Fitting a nanobody to the strands and loops of an FHA domain protein

A protein surface that mixes greasy, polar and charged side chains poses a chemical problem: a binder must cover the nonpolar patches without cutting the polar groups off from water or another partner. The site considered here, a set of strands and loops on an FHA domain-containing protein from Comamonas odontotermitis, is such a surface. The binder is a 118-residue nanobody. All structures and binding effects described here are predicted by computation, and none is measured.

Target sequence: MLPELLVKDANAQLLHSLIVKDGLFSVGREPGCAIVLSSPDISRRHAAFTHSSHFGVLAVEDHGSKNGIFVNGLQMRRSVLYTGDVVRVGNYLIHVRTGSSGPPGMDSVAARREGRAGDVTL

Starting nanobody: QVQLVESGGGLVQAGGSLRLSCAASGSVSSIMLMGWYRQAPGKERELVAAIIVTIDLTYYADSVKGRFTISRDNAKNTVYLQMNSLKPEDTAVYYCAAQLLNSTDAYWGQGTQVTVSS

Folding the sequences together gives this model.
């Protein structure tokens, strides 16, 4: 099952949802982003999601944005994401409704977030 | 197309160390993730460690955290698995895997045996 993201505004109103295929998907104010957020506190190329079904991972990275990204309320440069996680970008909330699944016939490694802002998993 | 070649497996005593290498060739600029799986006899293949190449984010199974380290040499398109404090339970065939950007295709190496004796 592919991950699903729910994009909500500051009033918790759903703006749209995305099924996340394998690859890299940008978030930002720039019209060419996969997720376009039209607020002045959003950088043009603010962040990106990466998804791999084979490795069972969904991740987000801050791409040098002015205001950063926040995973479950904590500022992060990058983080692995799980079902139920919430990524804040400016005044928008991106909910991970469904996280990534591992390949068929193999146990997925359910990575847990191991770090604080600026940390990588270890 | 991508080809993966593992090396560095062998026999080692418990508490010892090994370093596995996985050299990638072919369309390597398309690689999004590389990582290591292992399969012990009678068990299903399990992910051990991975690196998201585009953002240099590492990711480990709980059973190997603190003992194994995945790293990458971009100049040689090679991924390493440093395995320290080895246990008999780490005995398995270790496979390198890669997934390409914007693809569901995955590539696998031939496997390299790691045997940890008591």
């Amino acid at each position: 099952m592919l991950p699903e993201l729910l994009v909500k505004d500051a009033n918790a109103q759903l703006l749209h949802s995305l099924i996340v295929k394998d690859g890299l998907f940008s978030v930002g104010r720039e019209p060419g982003c996969a997720i376009v957020l039209s607020s002045p506190d959003i950088s043009r190329r603010h962040a990106a999601f990466t998804h791999s079904s084979h490795f069972g991972v969904l991740a987000v990275e801050d791409h040098g944005s002015k205001n950063g990204i926040f995973v479950n309320g904590l500022q992060m440069r990058r983080s692995v994401l799980y079902t139920g996680d919430v990524v804040r970008v400016g005044n928008y909330l991106i909910h991970v409704r469904t996280g990534s699944s591992g390949p068929p016939g193999m146990d997925s490694v359910a990575a847990r977030r191991e770090g604080r802002a600026g940390d990588v998993t270890l | 197309q991508v080809q993966l070649v593992e090396s560095g497996g062998g026999l080692v005593q418990a508490g010892g160390s090994l370093r596995l290498s996985c050299a990638a060739s072919g369309s390597v600029s398309s690689i999004m993730l590389m990582g290591w799986y292992r399969q012990a006899p009678g068990k299903e293949r399990e992910l051990v460690a991975a690196i998201i190449v585009t953002i240099d984010l590492t990711y480990y199974a709980d059973s190997v955290k603190g003992r194994f380290t995945i790293s990458r040499d971009n100049a040689k398109n090679t991924v390493y698995l440093q395995m320290n404090s080895l246990k008999p339970e780490d005995t398995a065939v270790y496979y390198c895997a890669a997934q390409l950007l914007n693809s569901t295709d995955a590539y696998w190496g031939q496997g390299t045996q790691v045997t940890v004796s008591s």

Numbering runs sequentially along each chain, with no antibody scheme applied. In the starting model, the target's loop residue F55 is surrounded by the binder's L33, Y37, L47, A50, A97 and Q99. Binder Y37 also hydrogen bonds to the backbone of target H54, and binder Q99 to target D22 and S52. CDR2, the second of the nanobody's three binding loops, lays I52, I55 and L57 against the target's strands. Each trial makes one or two swaps in the parent sequence, meaning the best binder so far, and is compared with it.

Trial 1 makes the CDR2 swap I55F, and the design ranks about level with the parent sequence. Isoleucine rests against target E61, whereas phenylalanine spreads across target L24, A48, F49, T50, A59, V60 and E61 and forms a backbone hydrogen bond to R78. The pose also shifts, and binder M32 loses target T50, which may offset the wider coverage. The swap is not kept.

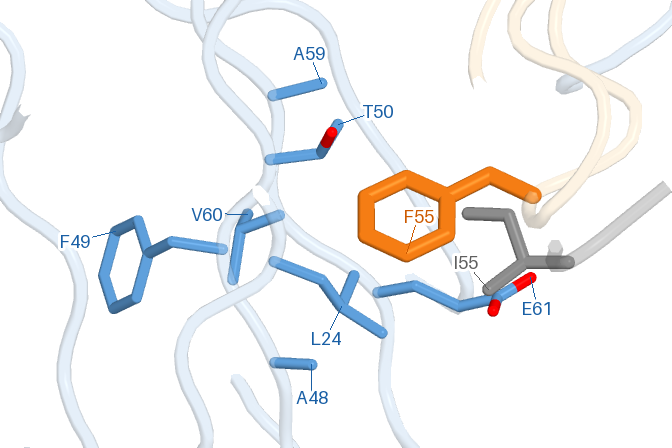
I55F near target L24, F49, T50 and E61, with the old side chain gray, the new one orange and target residues blue. Dashes in these pictures mark polar contacts in a single prediction; only those that persist from model to model count as bonds in the text.

In trial 2, I52P ranks far worse. The CDR2 isoleucine lies against target T50 and V57, and the proline variant cannot be placed reliably on the target. Proline has less reach, restricts the backbone and lacks an amide hydrogen, so it probably disturbs both the packing and the shape of CDR2. I52 stays.

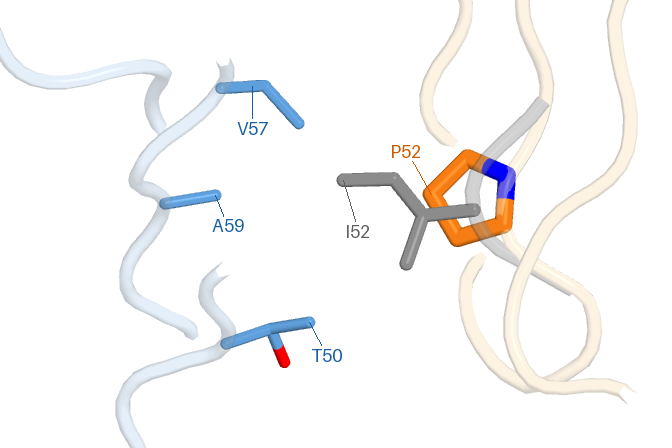
I52P laid onto the earlier pose, with target T50, V57 and A59.

Trial 3 tries L101I in CDR3, and the ranking is essentially unchanged. Leucine touches target G23, while isoleucine, which branches closer to the backbone, keeps no consistent contact in a shifted pose. That contact seems to contribute little, and the parent sequence retains L101.

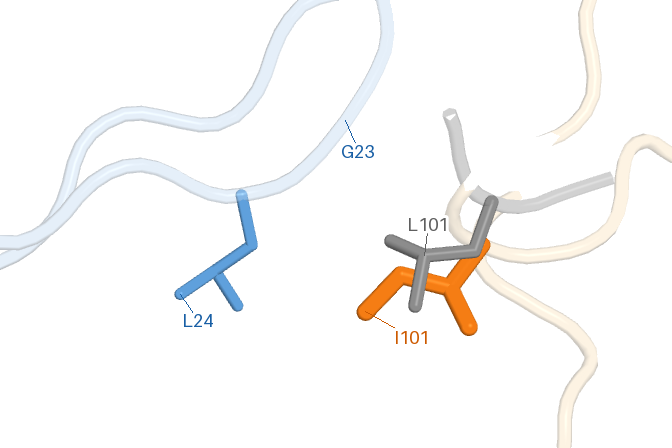
L101I beside target G23 and L24.

With Y59S in trial 4, the modelled interface holds about steady. The CDR2 tyrosine only grazes target F55, G56, V80 and Y82, and the much smaller serine meets target M106. As the pose moves, binder L33, L47 and D62 pick up target V57, P103 and G105, respectively. The new arrangement brings no clear advantage, so Y59 remains.

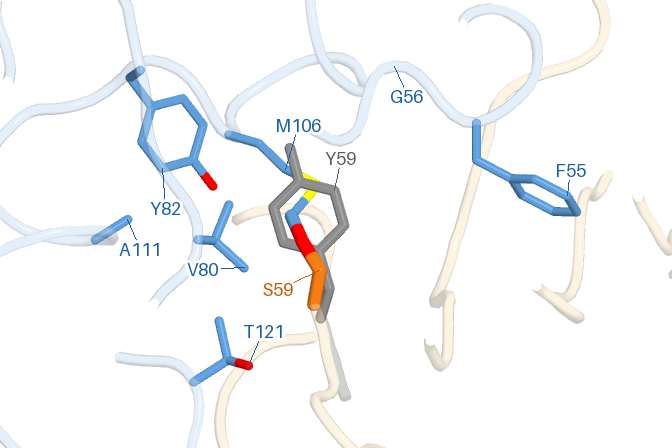
Y59S with target residues including F55, V80, Y82 and M106.

Trial 5 pairs I55Y with T58V, both in CDR2, and ranks worse. Beforehand, binder I55 touches target E61 and binder T58 has no stable partner; afterwards, the pose is uncertain. Tyrosine differs from the tolerated phenylalanine only by a hydroxyl, which may be costly to bury here, but T58V could also be responsible. Neither is kept.

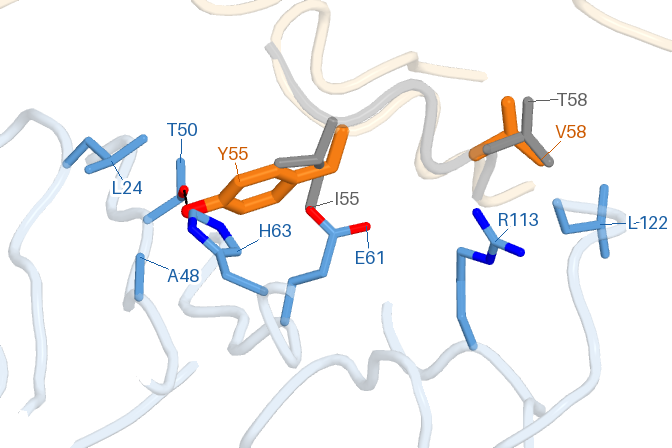
I55Y and T58V with target residues including L24, T50, E61 and H63.

Trial 6 combines G35S in CDR1 with Q99V in CDR3, and the modelled interface deteriorates sharply. Binder G35 sits at the edge of the target's F55 ring, while Q99 packs against that ring and hydrogen bonds to target D22 and S52. No dependable pose emerges for the variant. Valine's side chain cannot make those bonds, and serine may crowd the ring, but the two effects cannot be separated. Both swaps are dropped.

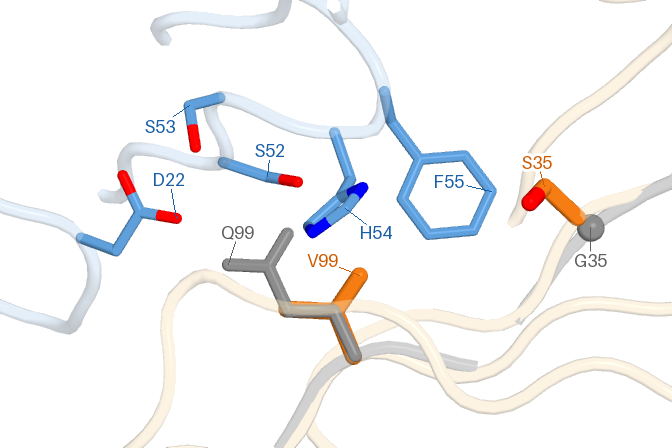
Q99V and G35S laid onto the earlier pose, with target D22, S52, S53, H54 and F55.

I55H, in trial 7, ranks worse. Isoleucine's contact with target E61 gives way to a pose too uncertain to interpret. Histidine might look like a partner for glutamate, but it is mostly uncharged at neutral pH, and its polar ring may suit the nearby target A48, A59 and V60 less well than a hydrocarbon does. The parent sequence is still the starting one.

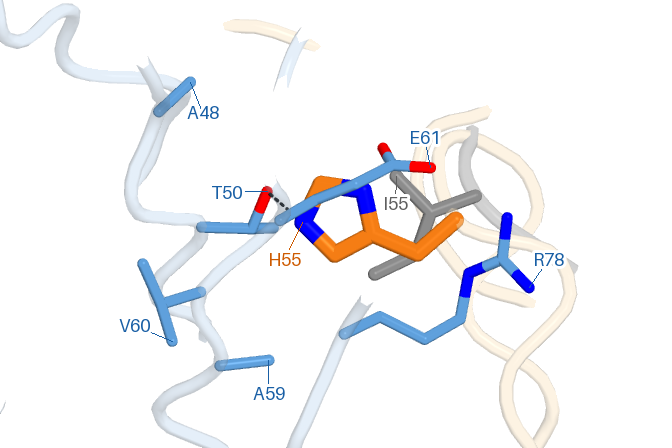
I55H among target A48, T50, A59, V60, E61 and R78.

Trial 8 introduces T58P, and the modelled interface improves. Threonine has no lasting contact, and proline merely brushes target A117. The gains appear nearby: binder D56 makes a backbone hydrogen bond to target R78, and binder Y59 settles against target V80. Proline plausibly holds this part of CDR2 in a shape that presents its neighbours well. T58P enters the parent sequence.

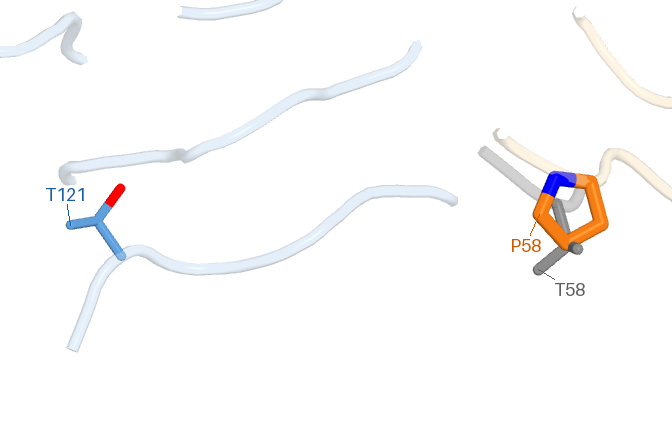
T58P with target T121.

In trial 9, G35D and P58I together rank far worse. The light contacts of binder G35 with target F55 and binder P58 with target A117 give way to an unresolved pose. Aspartate would put a charge beside an enclosed aromatic ring, while isoleucine removes proline's backbone restraint. Either could hurt, and neither is carried forward.

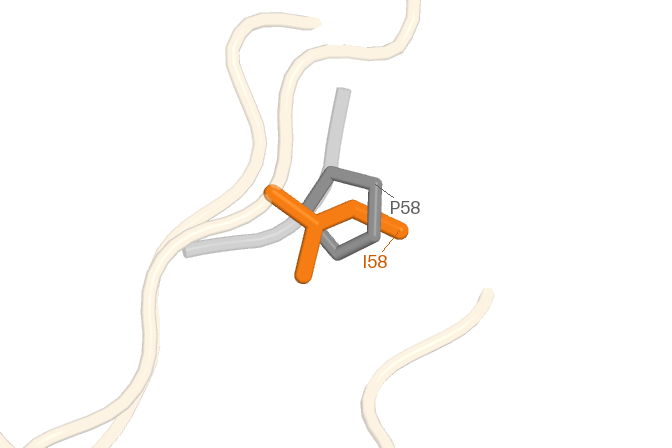
P58I laid onto the earlier pose, with no target residue close enough to draw.

Trial 10 makes M34K in CDR1, and the modelled interface deteriorates greatly. Methionine hardly touches target F55, so direct contact does not explain why the lysine variant lacks a reliable pose. This position usually points into a nanobody's core, where a charge could unsettle the support for neighbouring L33 and G35. M34 is retained.

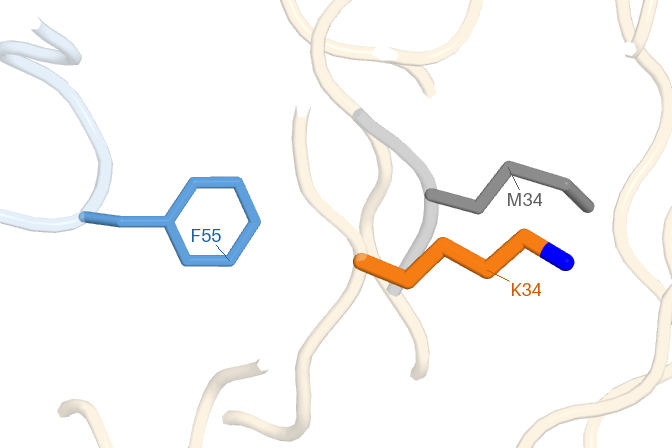
M34K near target F55.

Trial 11 tests G35Y alone, which ranks far worse. Glycine only skims target F55, and with tyrosine the binder has no trustworthy placement. The likely reason is that glycine leaves room for the target's ring and tyrosine fills it. That reading also fits the paired trials containing serine and aspartate here. G35 stays.

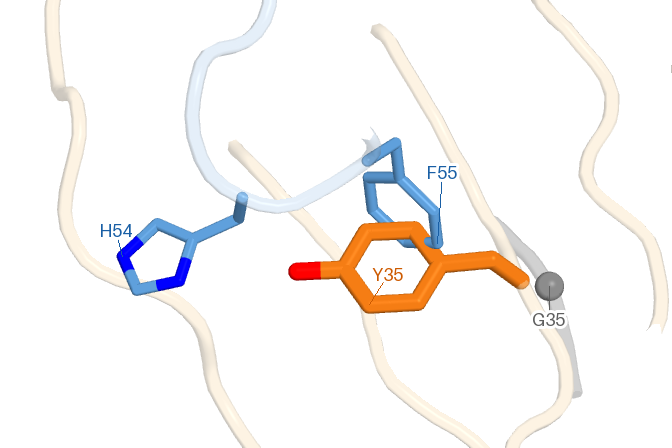
G35Y laid onto the earlier pose, with target H54 and F55.

With I55P in trial 12, the design ranks far worse. In the current parent sequence, I55 touches target E61 and makes a backbone hydrogen bond to target R78; the variant's pose is uncertain. Proline may force a turn that is incompatible with those contacts, and the swap is discarded. The contrast with position 58 suggests how much backbone restraint depends on location.

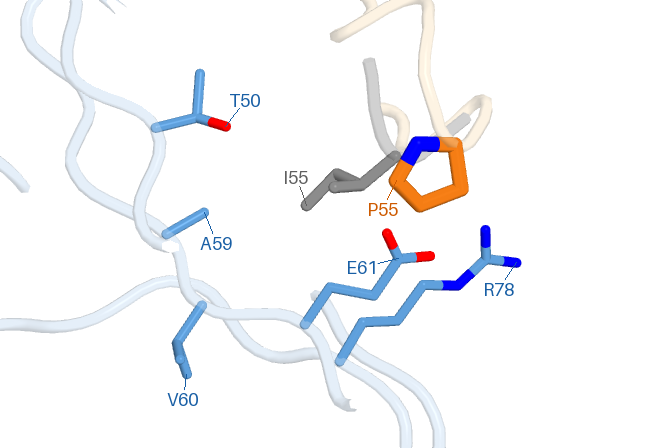
I55P laid onto the earlier pose, with target T50, A59, V60, E61 and R78.

Trial 13 makes I52L, and the modelled interface deteriorates. Isoleucine reaches both target T50 and V57, but leucine keeps only T50, and binder Y59 loses target V80. Because the two side chains are alike in size and greasiness, the position of the branch probably decides the fit. I52 is kept.

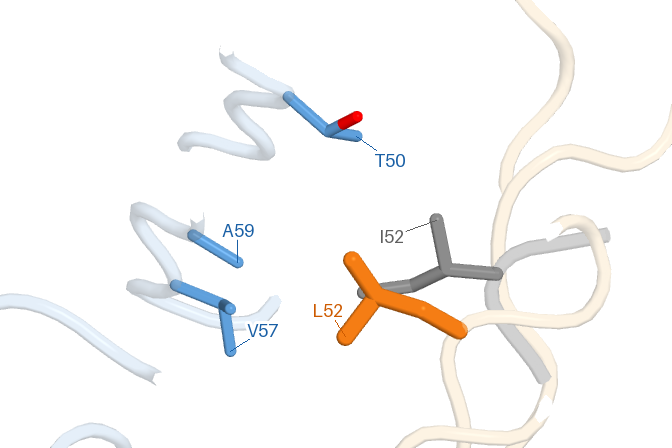
I52L beside target T50, V57 and A59.

Trial 14 joins L57Q in CDR2 to A106T in CDR3, and the pair ranks far worse. Binder L57 lies against target R78, S79 and A117, and binder A106 against target H54. The variant yields no convincing pose. Glutamine may be too polar to replace leucine's packing, or threonine too bulky beside the histidine. Both are set aside.

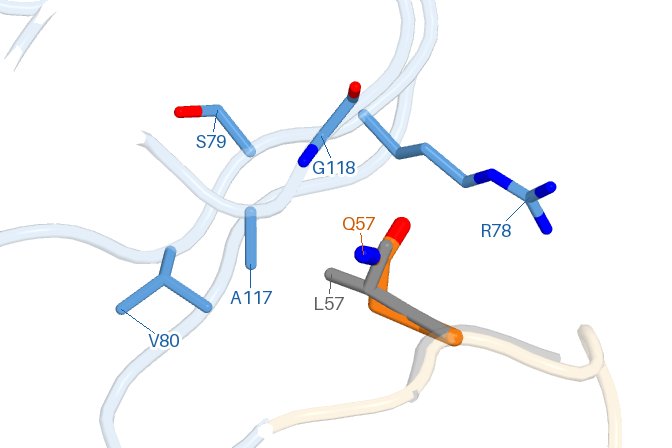
L57Q laid onto the earlier pose, with target R78, S79, V80, A117 and G118.

Trial 15 combines S29D with I55F and ranks better. Position 29, in CDR1, has no persistent target contact before or after. Phenylalanine keeps the contact with target E61 and the backbone bond to R78, and adds target L24, A48, F49, T50, A59 and V60. Meanwhile binder M32 loses target T50, and binder D56 loses its bond to target R78. A flat ring covering the strands is an appealing explanation, but I55F alone made no clear difference in trial 1. The gain could come from D29, from having P58 in place, or from the combination. Both swaps join the parent sequence, so each chain now has an F55.

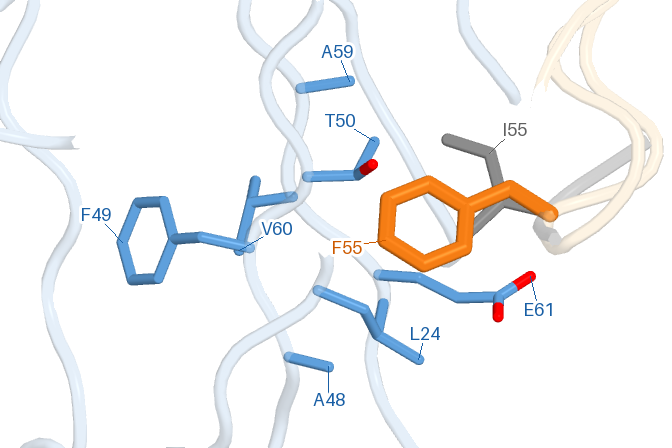
I55F against target L24, A48, F49, T50, A59, V60 and E61.

In trial 16, the CDR2 swap T54V improves the modelled interface. Threonine makes only glancing contact with target L24, T50 and E61. Valine, similar in shape but with a methyl replacing the hydroxyl, packs against target T50, while binder I52 gives up that contact. A nonpolar group probably sits more comfortably against the methyl of T50. V54 is carried forward.

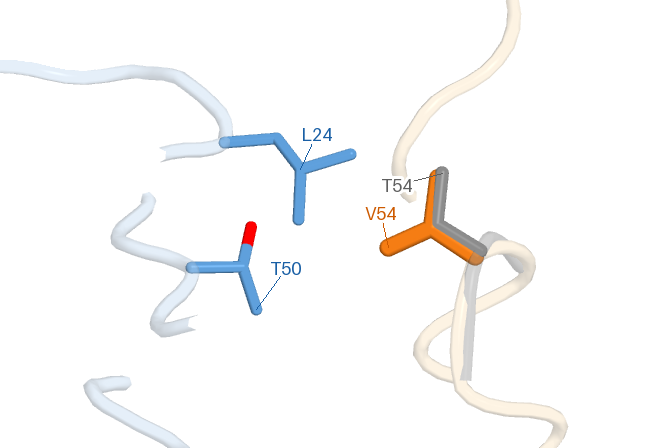
T54V with target L24 and T50.

Trial 17 makes M34I and F55M in the binder, and the result ranks worse. Position 34 remains in faint contact with target F55. Methionine at 55 keeps target T50, A59, V60, E61 and the bond to R78, but loses L24, A48 and F49. Binder M32 and I52 regain target T50 and binder D56 regains its bond to target R78, while binder A97 loses target F55. Reduced coverage of the strands or altered core packing could each explain the decline. Neither swap is kept.

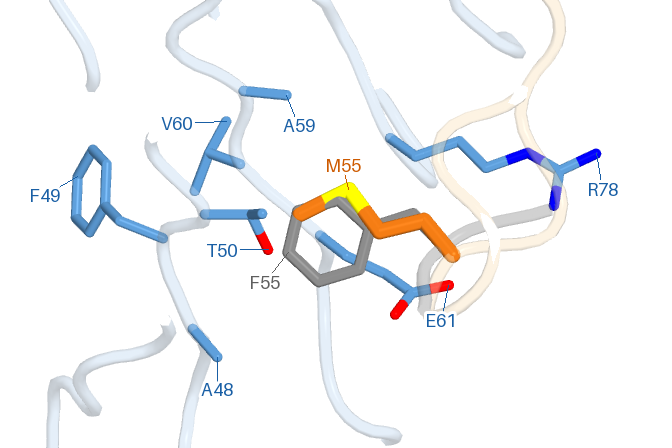
Binder F55M with target A48, F49, T50, A59, V60, E61 and R78.

The best design overall comes from trial 16 and carries S29D, T54V, I55F and T58P. It ranks far better than the start, and its interface is predicted with confidence.

Final nanobody: QVQLVESGGGLVQAGGSLRLSCAASGSVDSIMLMGWYRQAPGKERELVAAIIVVFDLPYYADSVKGRFTISRDNAKNTVYLQMNSLKPEDTAVYYCAAQLLNSTDAYWGQGTQVTVSS

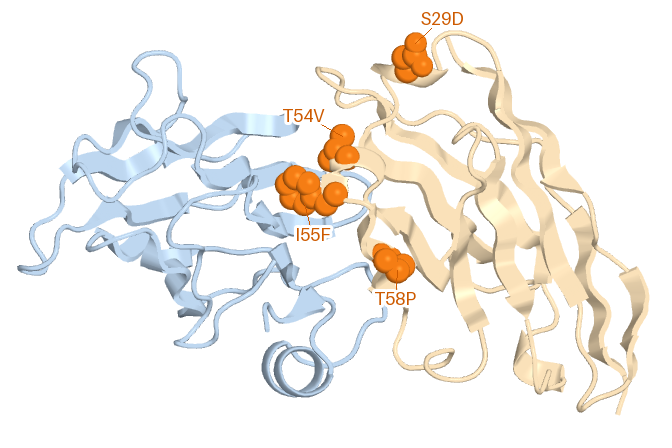
The whole final complex, with the target pale blue, the binder pale orange and side chains that differ from the start as orange spheres.

The predictions favor a binder that encloses the target's F55 with L33, Y37, L47, A50 and A97, with G35 apparently leaving room for the ring. Polar partners line this pocket in the final model: binder Y37 and Y59 hydrogen bond to the backbone of target H54 and F55, respectively, and binder Q99 to target D22 and S52. Much of the pocket is never varied, so its importance is inferred from contacts.

Along the target's strands, the predictions favor a nonpolar, well-shaped CDR2, with isoleucine at 52, valine at 54, phenylalanine at 55, leucine at 57 and proline at 58. They disfavor proline at 52 or 55, leucine at 52, histidine at 55, lysine at 34 and a bulky side chain at 35. Paired swaps suggest, less firmly, keeping Q99, L57 and the small A106, and they leave the contribution of D29 open.